The starting design is a 93-residue helical minibinder directed at a NIF system FeS cluster assembly protein containing a NifU C-terminal domain.

Target sequence: MLSRERVESVLDRIRPLMQADGGDIELIEVHGNSARVRLTGMCSGCPSAHMTLYMGVEMALREEIKEFEELQVV

Starting binder sequence: SPTAAPLDRFLRMFERLARLGGGEKEFEKLKKRVNEIKYGPTIKDLREIKQMARELAREIAKNPKYRDEAIALFKSFALFVDYLIILKKEAMQ

All structures and outcomes here are computed predictions, and none comes from an assay.

Binder helix 4 supplies most of the interface. At one end, its A72, L73 and K75 lie against target A49, T52 and L53, and its S76 hydrogen bonds to the target backbone. Further along, binder L79, F80 and Y83 cover a largely nonpolar surface that includes target V10, I14, L17, V57, M59 and A60. Binder E90 forms a salt bridge with target R13 at the far end. Alongside, P6, R9, F10 and M13 of binder helix 1 rest on target M55 and M59.

Each variant is compared with the reference, the best design up to that point.

## Variant 1: F80Y

If F80Y is introduced into the binder, binding is predicted to improve. In helix 4, the tyrosine ring keeps the phenylalanine's packing against target M59 and A60, while its hydroxyl adds a hydrogen bond to target E63. Binder S76 also gains contact with target L53. The benefit probably comes from adding a polar bond without giving up nonpolar contact. This variant becomes the reference.

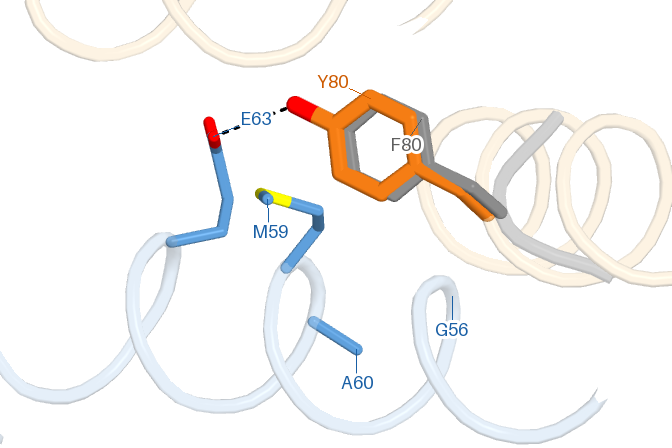
F80Y beside target G56, M59, A60 and E63, with the old side chain in gray, the new one in orange and target residues in blue. Throughout, dashed lines are the polar contacts of just the one model drawn; the text follows the consensus of the predictions, so the two can differ.

## Variant 2: L84K

Modelled with the target, the L84K variant appears to be a weaker binder. The helix 4 leucine rests against target E63, and lysine keeps that contact while adding a salt bridge. Binder L87 shifts from target E64 to R13. The new ion pair may not repay the cost of desolvating and ordering a flexible lysine. L84 is retained.

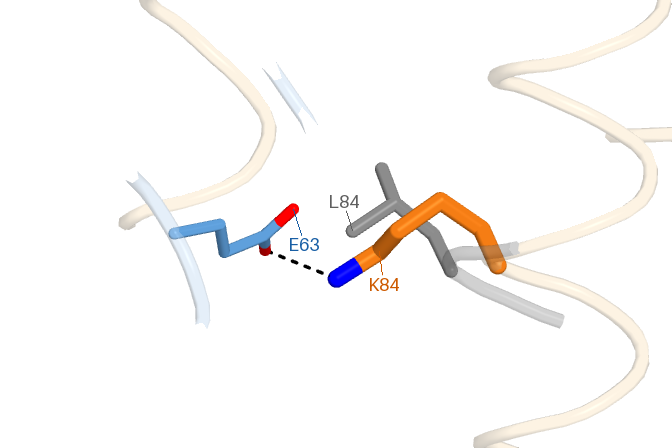
L84K beside target E63.

## Variant 3: Y83L

Under Y83L, predicted binding is worse. Y83 in helix 4 spans target V10, R13, I14, A60 and E64 and hydrogen bonds to E64. Leucine reaches only I14 and A60, which suggests that this site needs the breadth of a ring as well as nonpolar character.

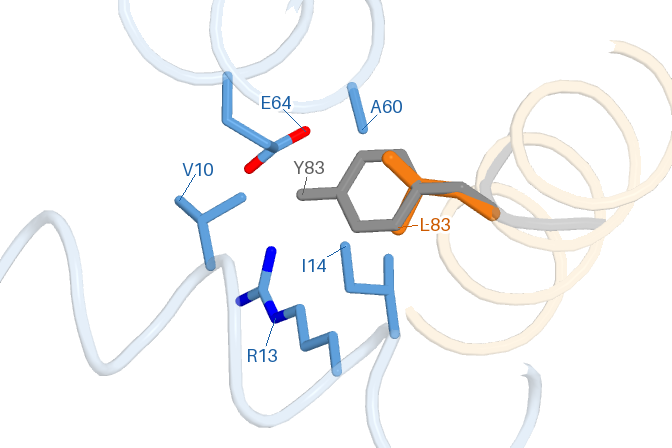
Y83L among target V10, R13, I14, A60 and E64.

## Variant 4: Y83E

With Y83E, predicted binding weakens sharply. The complex cannot be modelled reliably, so the new contacts are unknown. A likely cause is that glutamate removes the ring from target V10, I14 and A60 and brings a negative charge close to target E64.

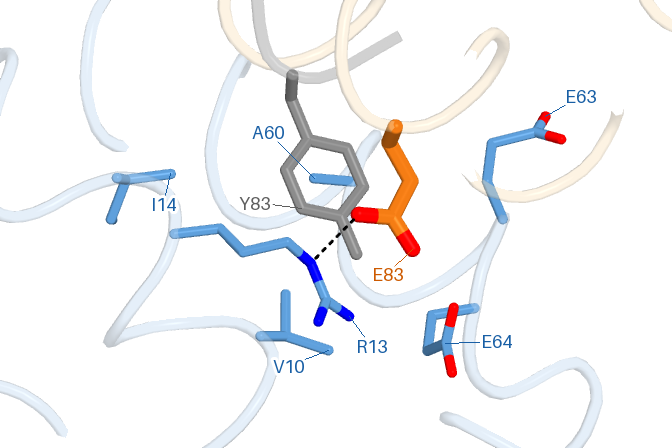
Y83E with target V10, R13, I14, A60, E63 and E64.

## Variant 5: Y83F

The Y83F substitution moves predicted affinity up. Phenylalanine gives up the hydrogen bond to target E64, but preserves the tyrosine's packing and extends it to target E63. The ring therefore seems to be the useful part, and the hydroxyl may cost more to bury here than its bond returns. The reference now carries F80Y and Y83F.

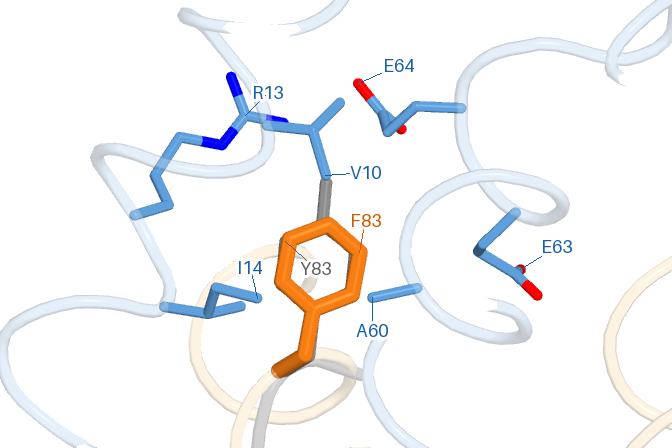
Y83F among target V10, R13, I14, A60, E63 and E64.

## Variant 6: F83T

If F83T is introduced, binding is expected to weaken greatly. Of the broad surface covered by phenylalanine, the short, branched threonine touches only target A60. Binder L79 also loses target G56, and binder Y80 loses its hydrogen bond to target E63. Removing the ring appears to loosen the neighbouring part of helix 4.

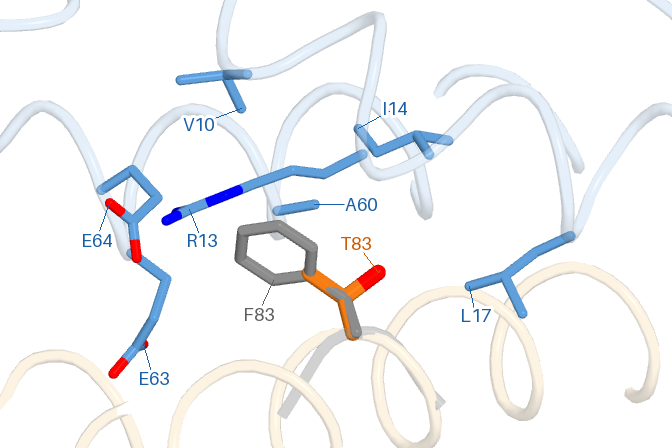
F83T with target V10, R13, I14, L17, A60, E63 and E64.

## Variant 7: E90M

The E90M variant is modelled as a far weaker binder. In the current reference, E90 near the end of helix 4 only grazes target R13, and the methionine variant has no dependable placement on the target. Loss of charge attraction to R13 may contribute, although so light a contact does not explain the size of the effect.

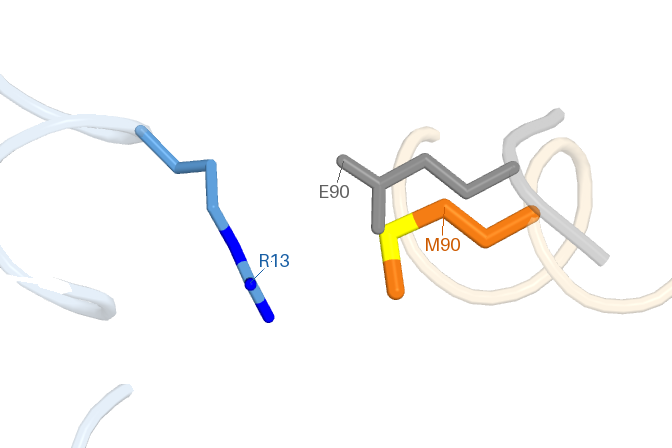
E90M near target R13, with the variant superimposed on the reference pose.

## Variant 8: M13K

Under M13K, computed binding is better. Lysine in helix 1 lies against target M55 just as methionine does, presumably through its hydrocarbon stem. The gains appear in helix 4, where binder E69 hydrogen bonds to target S48 and binder L79 reaches target M18. A small change in seating is possible, but the local contact does not explain the improvement. M13K joins F80Y and Y83F in the reference.

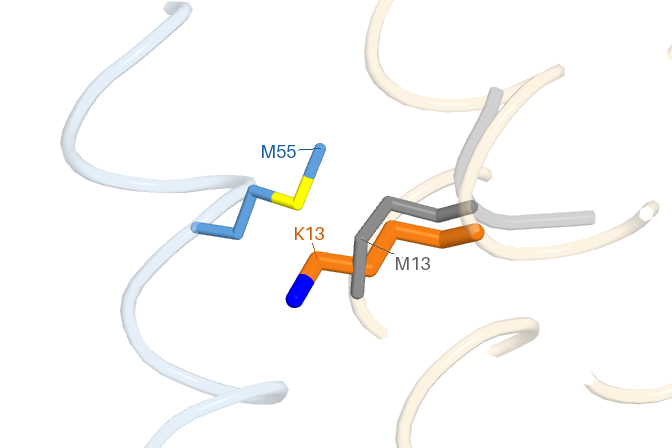
M13K beside target M55.

## Variant 9: R9K

With R9K, predicted binding holds steady. In the reference, R9 of helix 1 lies across target M55 and M59 and forms a salt bridge with target E58. Lysine keeps the methionine contacts without the bridge, and binder L79 loses target M18. A long, positively charged side chain seems sufficient here. The reference keeps R9.

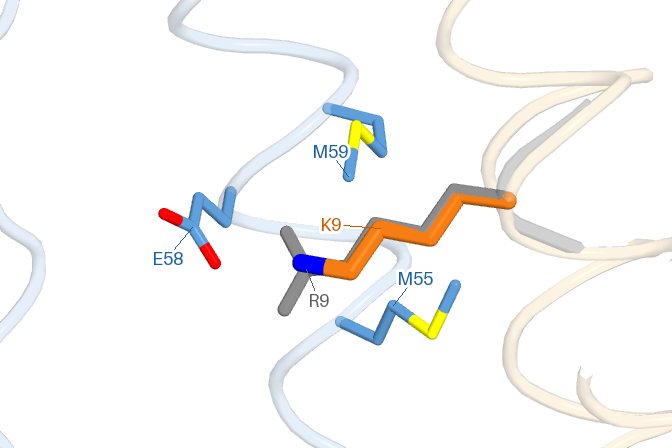
R9K beside target M55, E58 and M59.

## Variant 10: R9N

For R9N, predicted affinity goes down. The shorter, neutral asparagine still touches target M55 but loses both M59 and the salt bridge to E58. The contacts of binder E69 with target S48 and binder L79 with target M18 also disappear. Comparison with lysine points to lost length, lost charge or both.

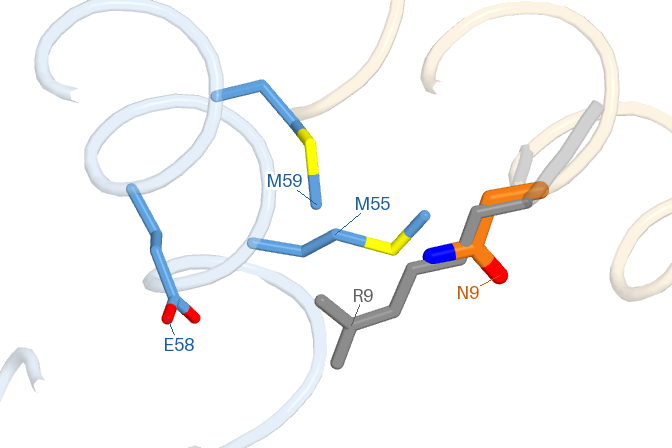
R9N with target M55, E58 and M59.

## Variant 11: E90D

If the binder carries E90D, binding is predicted to be far weaker. E90 forms a salt bridge with target R13 in this reference, and aspartate preserves it, while the distant bond from binder E69 to target S48 is lost. The shorter side chain may pull on the helix to reach its partner, but the contacts do not account for so large a drop. Negative charge alone appears insufficient.

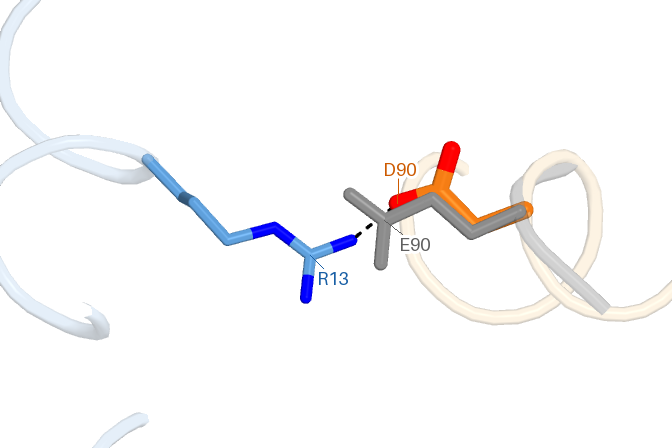
E90D beside target R13.

## Variant 12: F83E

In the model, the F83E variant is a much weaker binder. No reliable bound arrangement emerges to replace the ring's contacts with target V10, R13, I14, A60, E63 and E64. As with Y83E, a carboxylate is probably a poor match for a nonpolar patch bordered by glutamates.

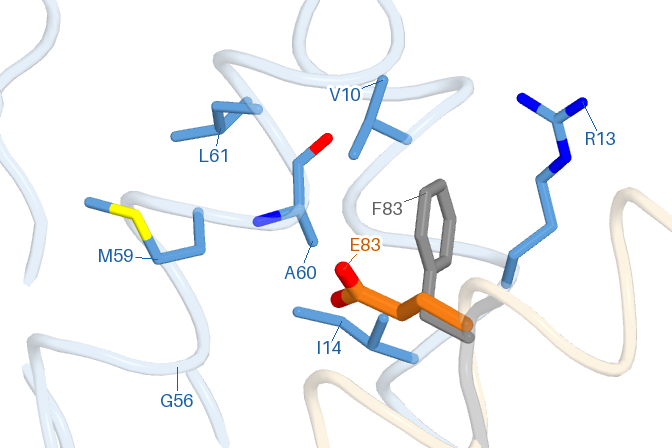
F83E superimposed on the reference pose, with target V10, R13, I14, G56, M59, A60 and L61.

## Variant 13: Y80H

Under Y80H, predicted binding is far worse. Tyrosine covers target M59 and A60 and hydrogen bonds to E63, whereas the histidine variant cannot be placed with confidence. Phenylalanine occupies this site without that bond, so the smaller, more polar ring is a likelier cause than the missing hydroxyl alone.

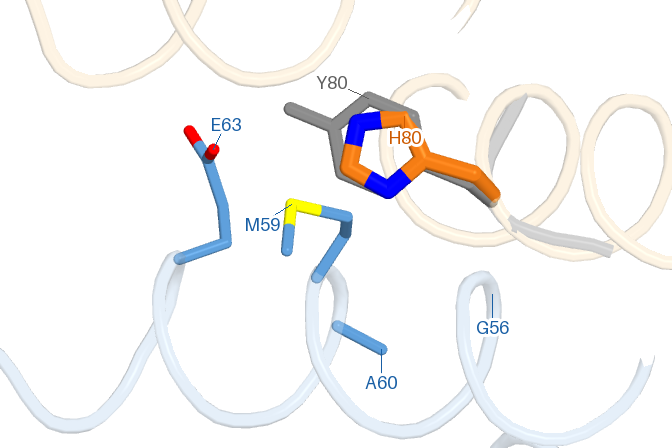
Y80H superimposed on the reference pose, with target G56, M59, A60 and E63.

## Variant 14: A72W

With A72W, modelled binding stays about the same. Alanine in helix 4 touches target A49, T52 and L53, and tryptophan exchanges T52 for M42 and H50. Binder S76 gains target T52, but binder F10, E69 and L79 lose their respective interactions with target M59, S48 and M18. The added surface may be offset by these losses. A72 is retained.

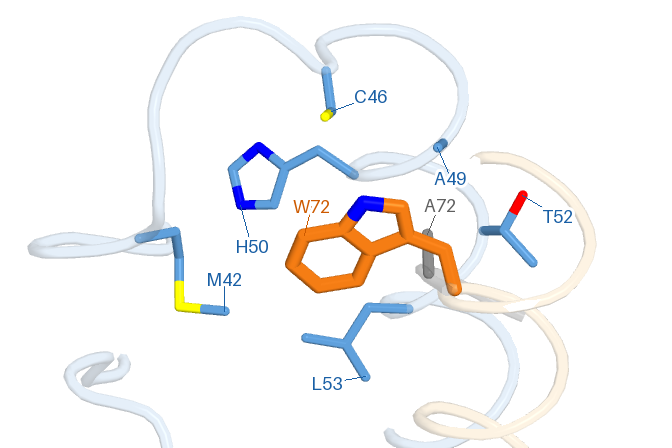
A72W among target M42, C46, A49, H50, T52 and L53.

## Variant 15: E69L

The E69L substitution lowers predicted affinity. E69, early in helix 4, hydrogen bonds to target S48. Leucine touches the serine but cannot bond to it, and binder L79 loses target M18. This edge of the site seems to prefer a hydrogen bond acceptor to a nonpolar group.

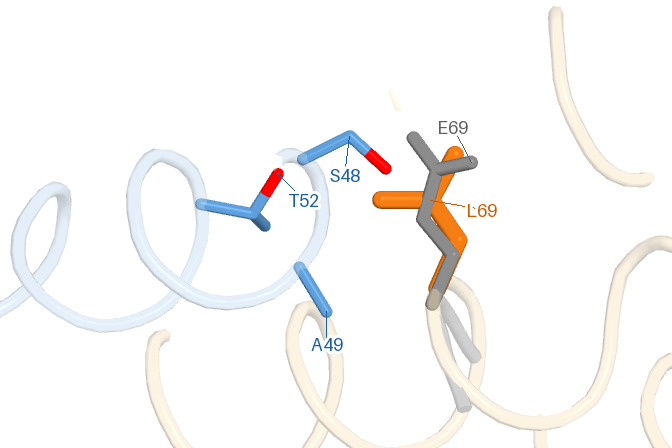
E69L beside target S48, A49 and T52.

## Variant 16: A72S

If A72S is introduced, binding is expected to weaken. Serine keeps contact with target A49 and T52 and adds a hydrogen bond to the A49 backbone. However, it loses target L53, and binder E69 no longer bonds to target S48. Since both alanine and tryptophan are tolerated, polarity is a more plausible problem than size.

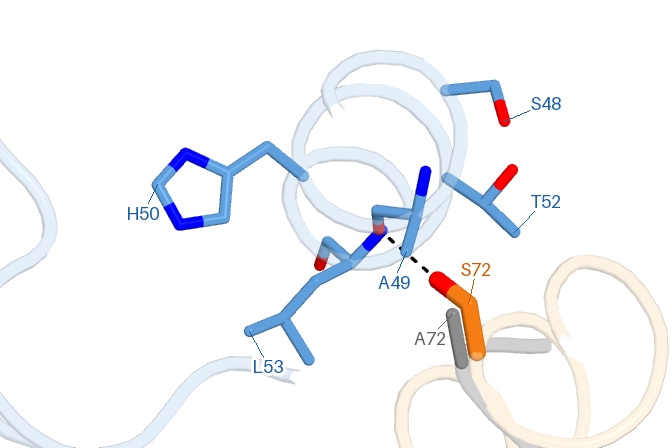
A72S among target S48, A49, H50, T52 and L53.

## Variant 17: E69Q

The modelled E69Q variant appears to bind more weakly. Glutamine makes only glancing contact with target S48, where glutamate forms a hydrogen bond. Binder A72 loses target L53, while binder S76 gains target T52. Together with E69L, this suggests that the carboxylate, a stronger acceptor than the amide, is preferred.

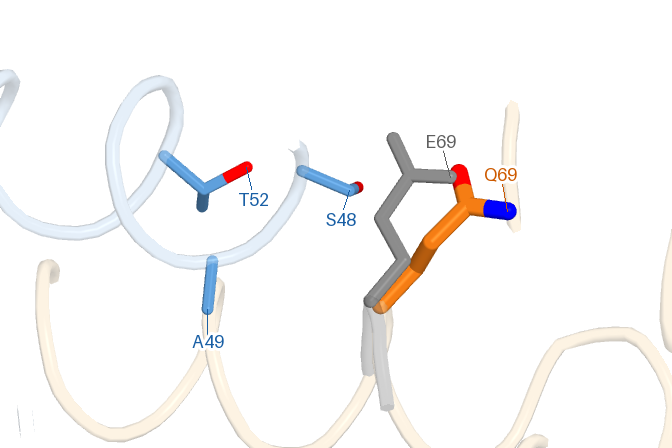
E69Q beside target S48, A49 and T52.

## Variant 18: R9M

Under R9M, computed binding is worse. Methionine preserves the packing against target M55 and M59 but cannot pair with E58. Binder F10, E69 and A72 also lose their respective interactions with target M59, S48 and L53. Because lysine is tolerated and neither neutral replacement is, positive charge probably matters here even without a direct salt bridge.

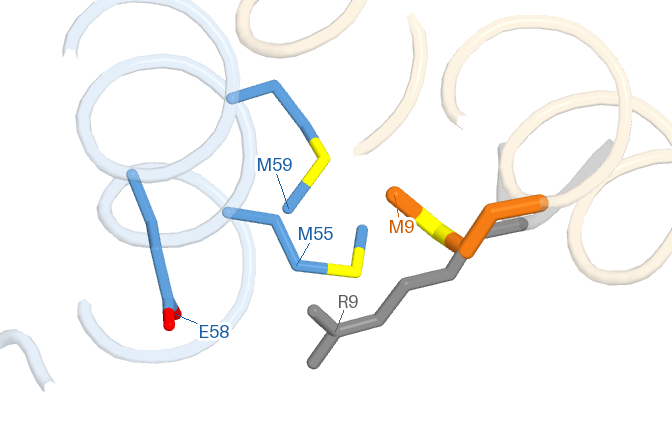
R9M with target M55, E58 and M59.

## Variant 19: D68I

With D68I, predicted binding is essentially unchanged. The helix 4 aspartate only brushes target A49, and isoleucine makes similarly faint contact with target C43, C46 and A49. The position seems too peripheral for this change in chemistry to matter. D68 is retained.

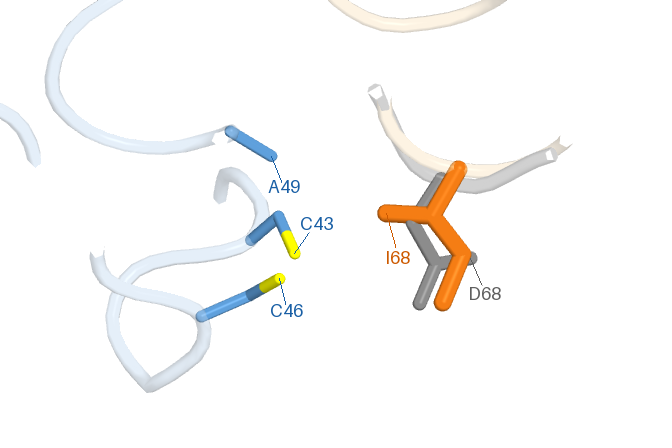
D68I near target C43, C46 and A49.

## Final design and target preferences

The best design is variant 8, which carries M13K, F80Y and Y83F. It is predicted to bind far better than the starting design, and its interface is modelled with confidence.

Final binder sequence: SPTAAPLDRFLRKFERLARLGGGEKEFEKLKKRVNEIKYGPTIKDLREIKQMARELAREIAKNPKYRDEAIALFKSFALYVDFLIILKKEAMQ

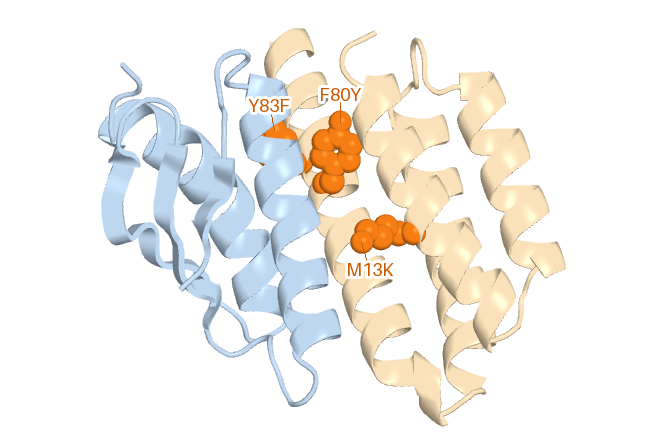
The final complex, with the target in pale blue, the binder in pale orange and the side chains that differ from the start as orange spheres.

The predictions favor an interface built on two aromatic residues in binder helix 4. Position 83 does best with phenylalanine, spread over the patch around target V10, I14 and A60. Position 80 does best with tyrosine, which covers target M59 and A60 and bonds to E63. Binder S76 and L79 add backbone hydrogen bonds and nonpolar packing, respectively, although neither is varied here.

Around this core, the predictions favor glutamate at binder position 90, facing target R13, and at position 69, facing target S48. On helix 1 they favor long, positively charged side chains over the target's methionines, with arginine or lysine at 9 and lysine at 13. Binder position 72 accepts alanine or tryptophan, and position 68 accepts aspartate or isoleucine.

The binder substitutions with the largest predicted costs are threonine or glutamate at 83, histidine at 80, and methionine or even aspartate at 90. The predictions also disfavor leucine at 83, lysine at 84, serine at 72 and the neutral replacements tried at 9 and 69. An added hydrogen bond or salt bridge does not by itself ensure better predicted binding to this target.